# Tuning a helical minibinder against ENY2

A lone tryptophan sat in the binding site of the transcription and mRNA export factor ENY2 from Spirurina, amid helices bearing aliphatic and charged side chains. Variants of an 80-residue minibinder were ranked against this surface. Every structure and binding verdict here came from computation, not from experiment.

Target sequence: MSAPSVSKAALERKFIECGERDRMKELLLQRLRESGWVEEVENMCRNCIQNKGIEQVTLEDVLSDVRVRARRAVPDEVKRELMHCIRSFLQQQSGINDL

Starting binder and initial lead: MKKIAKKMIKKLAKRLKKIAKKAPKSKAKKMKKYLKLMKDVQKKLEKLPDTDDKNDQPYALLLVQQASALVWGATQEANS

Computed backbone of the complex, before any changes:
Amino acid sequence: MSAPSVSKAALERKFIECGERDRMKELLLQRLRESGWVEEVENMCRNCIQNKGIEQVTLEDVLSDVRVRARRAVPDEVKRELMHCIRSFLQQQSGINDL
Amino acid sequence: MKKIAKKMIKKLAKRLKKIAKKAPKSKAKKMKKYLKLMKDVQKKLEKLPDTDDKNDQPYALLLVQQASALVWGATQEANS
């Protein structure tokens, strides 16, 4: 029942149980949508399929081509906001103050 | 996110099947390929862990975006 308060597994379980993980997922998606990222990544997928041609393309081609570019396309402000939310949660649960 | 992505991809796969059914016979080979790629997307999604890892959230979303691109591509192909 009780686990050490500083264990990684216990912190992750609290993160999920209190709903903060779900809140951060929704916040992240909202910010990505507002920034135009969702549409940009969909266009990357469309372009990959069209450039390679449907007869030649594989799912791995599209994933490998788009995955790195999509991560790089995330606005820095969105990345910083997500990291801030994670740090705030950890600070609230365990008193961790580092970045 | 896996559960949400699963529902979205299921809807997109259903749309793709309708597009493939209505497409001209001359496009049947390409529609088969779109359908195969959609099945591959669904297989990839099922292999993702049920736990929502922070690193897995963008990947599930990427699979949804790939499924959406397949539906779009099939629509363009059927109308060309």

## 1. Lys30Val/Trp72Gln

Binder Lys30 lay against target Ile54 and Glu55, and binder Trp72 against target Arg46 and Gln50. The double mutant ranked worse than the start. It could not be placed reliably on the target, and the two mutations' effects could not be separated.

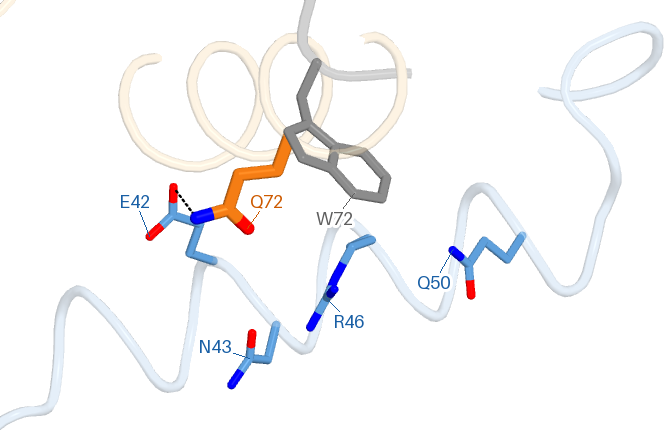
Trp72Gln, with the old side chain gray, the new one orange, and target Glu42, Asn43, Arg46 and Gln50 blue. Dashes in these pictures mark polar contacts in a single prediction; the text goes by what most predictions agree on, which may be fewer bonds.

## 2. Lys30Phe/Leu61Tyr

Aromatic residues replaced binder Lys30, beside target Ile54 and Glu55, and binder Leu61, which touched target Leu29 and Trp37. The predicted effect was negative. No dependable binding mode emerged, and either ring may have fitted poorly.

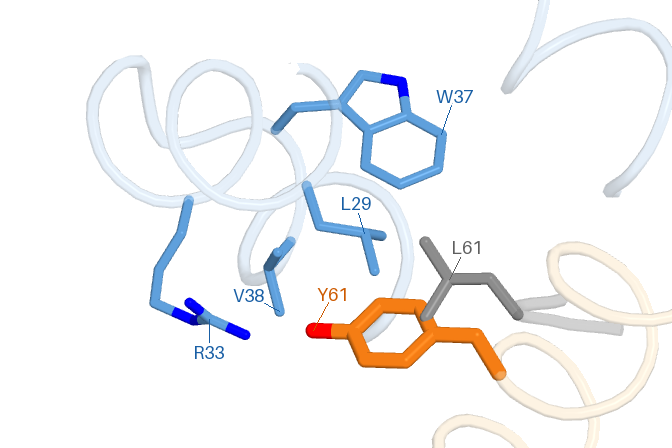
Leu61Tyr with target Leu29, Arg33, Trp37 and Val38.

## 3. Val41Trp

Val41, on the binder's second helix, rested on target Leu59. Tryptophan there made the design less likely to bind, by the model. The complex was uncertain, perhaps because an indole needed much more room than valine.

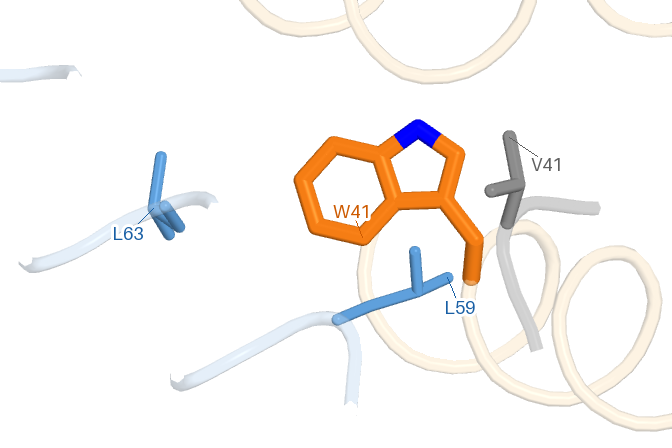
Val41Trp with target Leu59 and Leu63.

## 4. Trp72Val

On the binder's third helix, Trp72 covered target Arg46 and Gln50. Valine was predicted to destabilize the complex. No reliable structure resulted, but a short, branched side chain probably could not cover the arginine as a flat ring did.

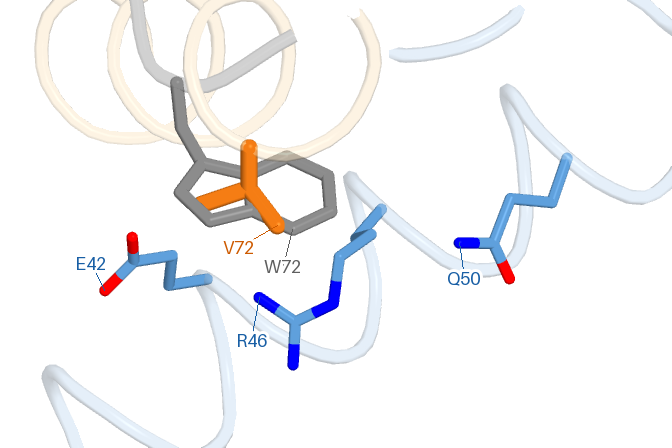
Trp72Val with target Glu42, Arg46 and Gln50.

## 5. Trp72Gln

This time glutamine alone replaced the binder tryptophan over target Arg46 and Gln50. The mutant ranked worse, leaving the start as the current lead. Its placement was unresolved, and the result suggested that a polar amide was no substitute for an aromatic face.

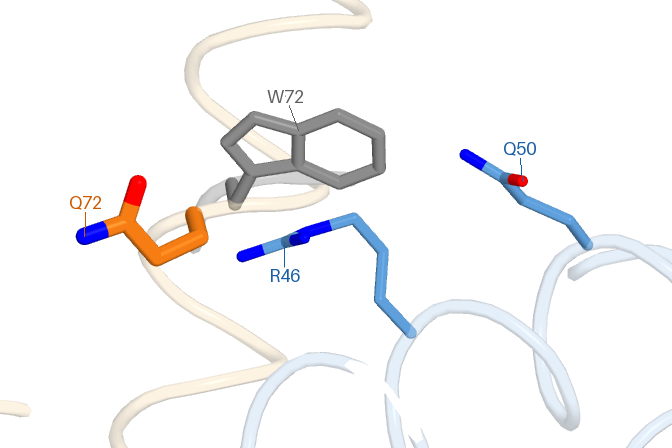
Trp72Gln with target Arg46 and Gln50.

## 6. Lys54Leu/Gln66Val

Binder Lys54 grazed target Ile86, while binder Gln66, on the same third helix, sat against target Cys45, Val62 and Leu63. The predicted effect was strongly positive, and this mutant became the current lead.

The new leucine packed against target Ile86, whereas the valine only brushed target Cys45, Leu59, Val62 and Leu63. Binder Lys33 gained a hydrogen bond to the backbone of target Ile54, and binder Ser68 settled against target Glu42. Removing polar groups from hydrophobic surroundings probably helped, although neither mutation could be credited alone.

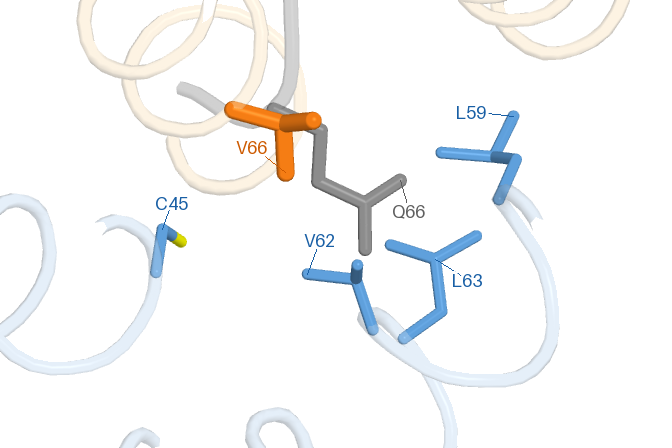
Gln66Val with target Cys45, Leu59, Val62 and Leu63.

## 7. Tyr59Asp

Binder Tyr59 leaned on target Leu63 and Arg67. With aspartate the ranking was essentially unchanged, and the current lead stayed. Salt bridges formed from the new residue to target Arg71 and from binder Asp50 to target Arg21. The lost ring, and the approach of binder Lys44 to the similarly charged target Arg67, may have offset them.

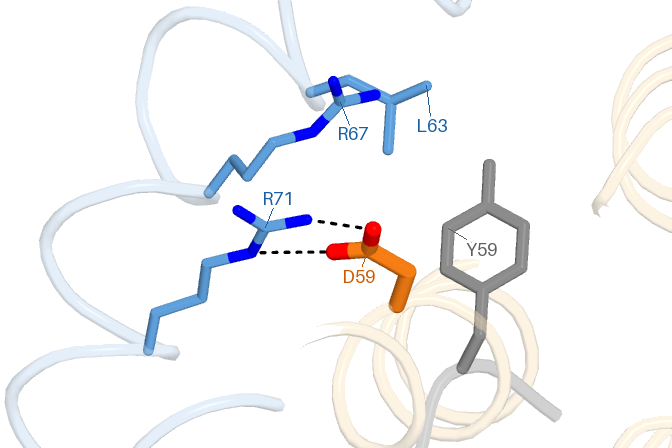
Tyr59Asp with target Leu63, Arg67 and Arg71.

## 8. Gln65Ile

Binder Gln65 contacted target Val41 and Glu42. The isoleucine mutant ranked far worse. It kept both contacts and added target Val38, but others disappeared, including the hydrogen bond from binder Lys33 to target Ile54 and the packing of binder Lys44 on target Leu59. A bulky side chain branched near the backbone may have shifted the binder's seating.

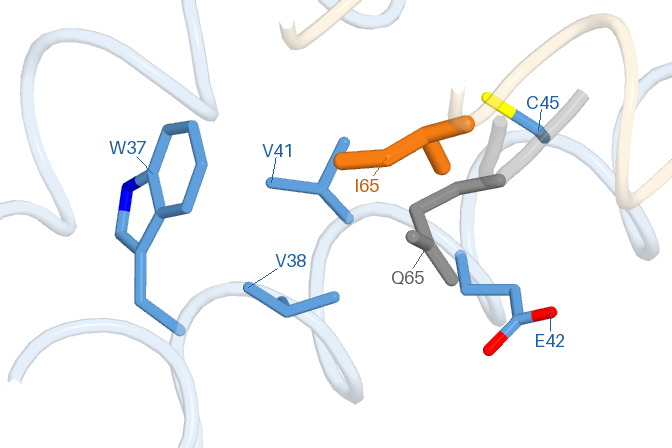
Gln65Ile with target Val38, Val41 and Glu42.

## 9. Gln57Met/Gln65Pro

Two binder glutamines changed: Gln57, next to target Leu28, and Gln65, next to target Val41 and Glu42. The pair was predicted to destabilize the complex. Methionine reached target Leu32 and proline kept the old neighbours, while binder Leu62 traded target Leu63 for Trp37. Proline, lacking a backbone amide hydrogen, plausibly distorted the helix, though its effect was not isolated.

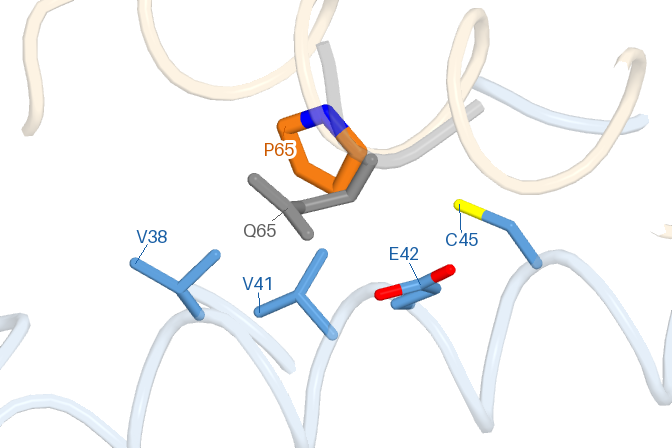
Gln65Pro with target Val38, Val41, Glu42 and Cys45.

## 10. Gln57Leu/Gln65Asn

The same glutamines, one facing target Leu28 and the other target Val41 and Glu42, became leucine and asparagine. The predicted effect was neutral, and neither was kept. Leucine touched target Lys25 and Leu28, asparagine retained only target Val41, and binder Lys33 lost hydrogen bonds to the target backbone. Gains and losses may have cancelled.

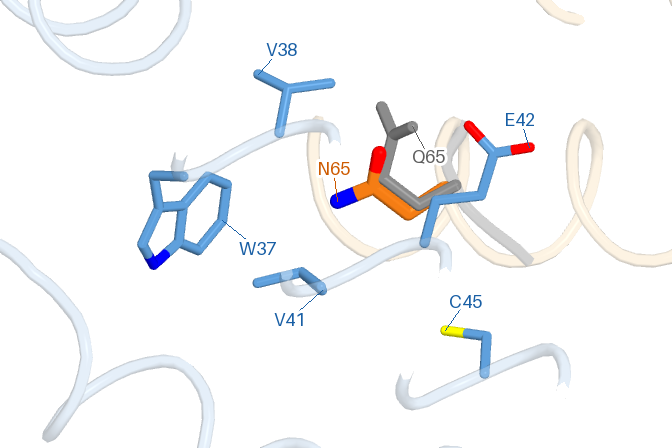
Gln65Asn with target Val38, Val41 and Glu42.

## 11. Ala69Tyr

Binder Ala69 nestled against target Cys45 and Arg46. By the model, the tyrosine mutant was far less likely to bind. No convincing arrangement was found, suggesting that the helices met too closely here to admit a ring.

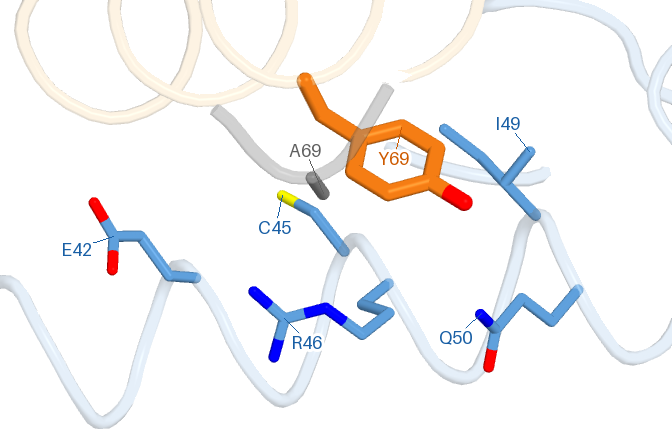
Ala69Tyr with target Cys45, Arg46 and Ile49.

## 12. Pro58Ala

Pro58, early in the binder's third helix, made glancing contact with target Trp37. Alanine ranked better and entered the current lead. It too only skimmed the tryptophan, while binder Leu54 moved from target Ile86 to Leu28. A more regular helix, rather than direct packing by alanine, was the likely explanation.

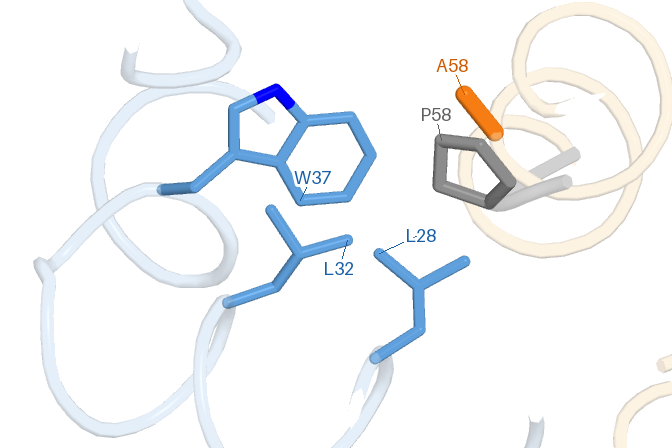
Pro58Ala with target Leu28, Leu32 and Trp37.

## 13. Met1Tyr

The binder's terminal Met1 lay across target Lys25 and Leu28. Tyrosine had a strongly negative predicted effect. It contacted target Leu29 instead, binder Gln57 slid from target Leu28 to Lys25, and binder Asp50 lost a backbone hydrogen bond to target Arg21. The rigid ring apparently disturbed this region, despite a new salt bridge from binder Asp52 to target Lys25.

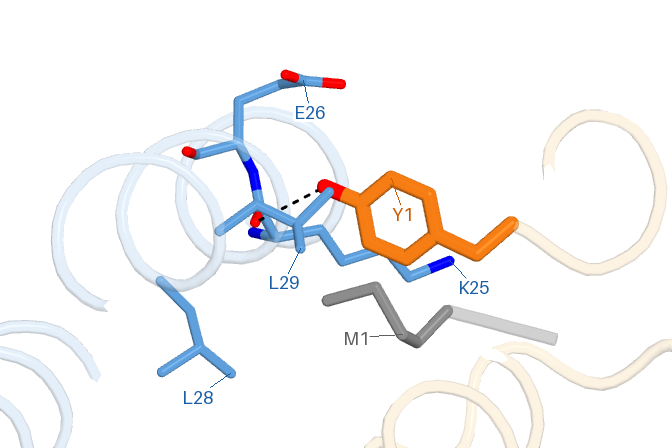
Met1Tyr with target Lys25, Glu26, Leu28 and Leu29.

## 14. Trp72Tyr/Ser80Gln

Binder Trp72 lay over target Arg46 and Gln50, whereas binder Ser80 had no lasting partner. The mutant ranked about level with the current lead and was set aside. Tyrosine still covered target Arg46 and the terminal glutamine remained free. Alongside the valine and glutamine results at binder position 72, this suggested that an aromatic ring was what mattered there.

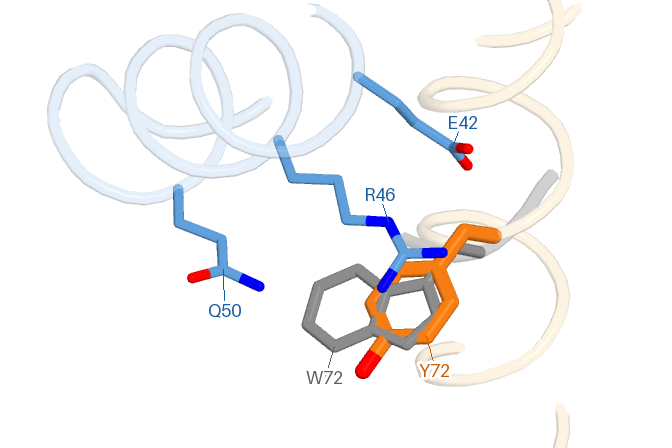
Trp72Tyr with target Glu42, Arg46 and Gln50.

## 15. Leu54Glu/Asn55Glu

Binder Leu54 touched target Leu28 and Lys79, and binder Asn55 touched target Arg71. The two glutamates were predicted to destabilize the complex severely. Binder Glu55 formed a salt bridge with that arginine, but binder Glu54 scarcely reached target Leu28, which also lost contact with binder Met1. Putting charge on a hydrophobic patch probably outweighed the ion pair, although neither mutation was tested alone.

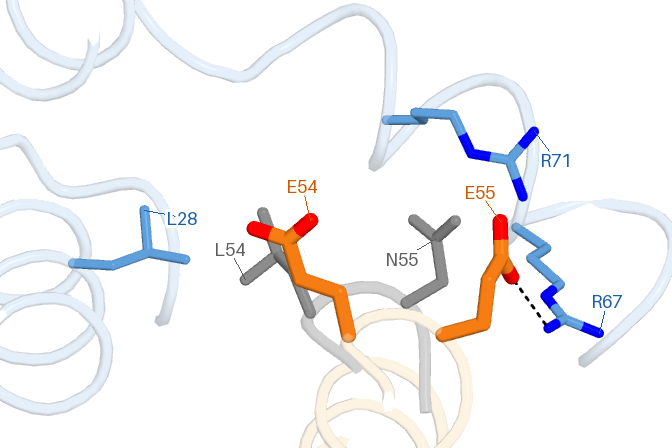
Leu54Glu/Asn55Glu, with the old binder overlaid on the new pose, beside target Leu28, Arg67 and Arg71.

## 16. Tyr59Asp

Aspartate again replaced the binder tyrosine next to target Leu63 and Arg67, now in a design carrying Pro58Ala. It was predicted to stabilize the complex and was carried forward. The aspartate packed against target Arg67 and formed a salt bridge with target Arg71. Since the same mutation had been neutral beside proline, the adjacent alanine may have positioned it better among these basic residues.

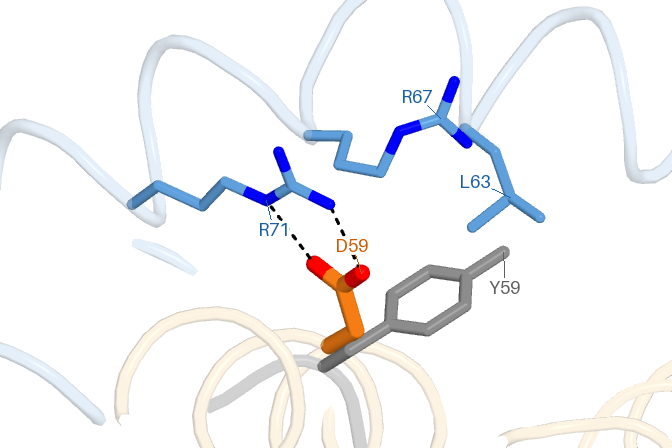
Tyr59Asp with target Leu63, Arg67 and Arg71.

## 17. Leu62Tyr/Leu63Ile

Binder Leu62 fitted against target Leu63, Val66 and Arg67, and the binder's own Leu63 also met target Leu63. This mutant ranked far worse. Tyrosine additionally reached target Val41, Cys45 and Ala70 and hydrogen-bonded to the target backbone, but isoleucine made only faint contact, and binder Asp59 lost its packing on target Arg67. The extra contacts may have reflected crowding, though either mutation could have been responsible.

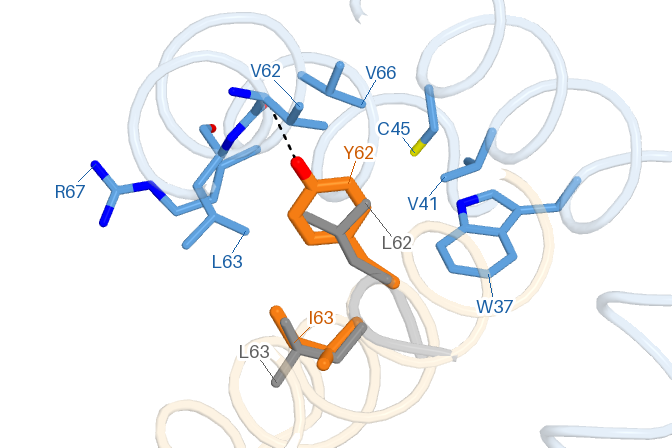
Leu62Tyr/Leu63Ile with target Val41, Cys45, Val62, Leu63, Val66 and Arg67.

## 18. Gln65Ala

Binder Gln65, against target Val41 and Glu42, was trimmed to alanine. Predicted binding hardly changed, and the current lead stood. Alanine preserved both contacts, implying that the glutamine amide contributed little.

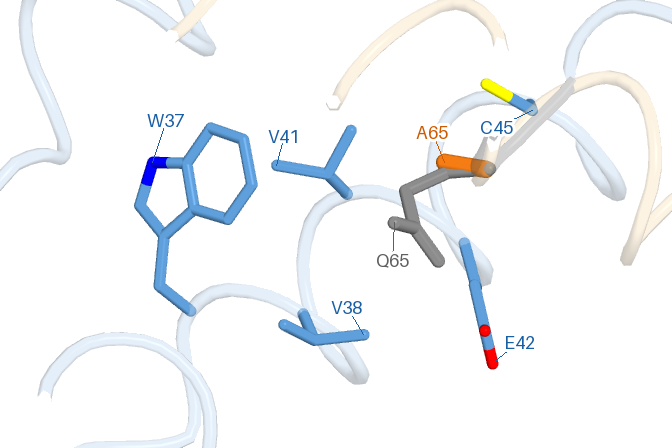
Gln65Ala with target Val38, Val41 and Glu42.

## What the predictions favored

The best design was mutant 16, which carried Lys54Leu/Pro58Ala/Tyr59Asp/Gln66Val. It ranked far better than the start, and its interface was modelled with confidence.

Final binder: MKKIAKKMIKKLAKRLKKIAKKAPKSKAKKMKKYLKLMKDVQKKLEKLPDTDDLNDQADALLLVQVASALVWGATQEANS

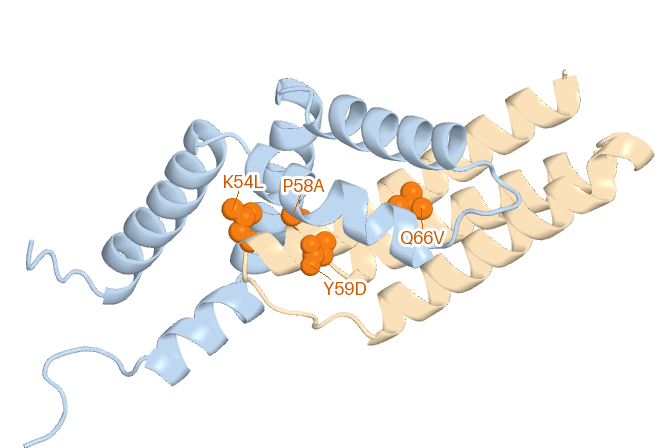
The final complex, with the target pale blue, the binder pale orange and side chains differing from the start as orange spheres.

The binder's third helix carried most of the interface. There the predictions favored leucine at 54 against target Leu28, at 61 against target Leu29 and Trp37, and at 62 against target Leu63 and Val66. They also favored valine at binder position 66, tested only together with Leu54, a small residue at 69, and an aromatic ring at 72 over target Arg46. Alanine was preferred to proline at binder position 58 and, with it in place, aspartate at 59 facing target Arg71.

The second helix supported this arrangement, with binder Lys33 hydrogen-bonding to the backbone of a target loop and compact binder Val41 resting on target Leu59.

The predictions argued against large rings at binder positions 1, 41 and 69, and against isoleucine at 65, where alanine was tolerated. On the weaker evidence of double mutants, they also disfavored glutamate at 54, tyrosine at 61 or 62, and proline at 65.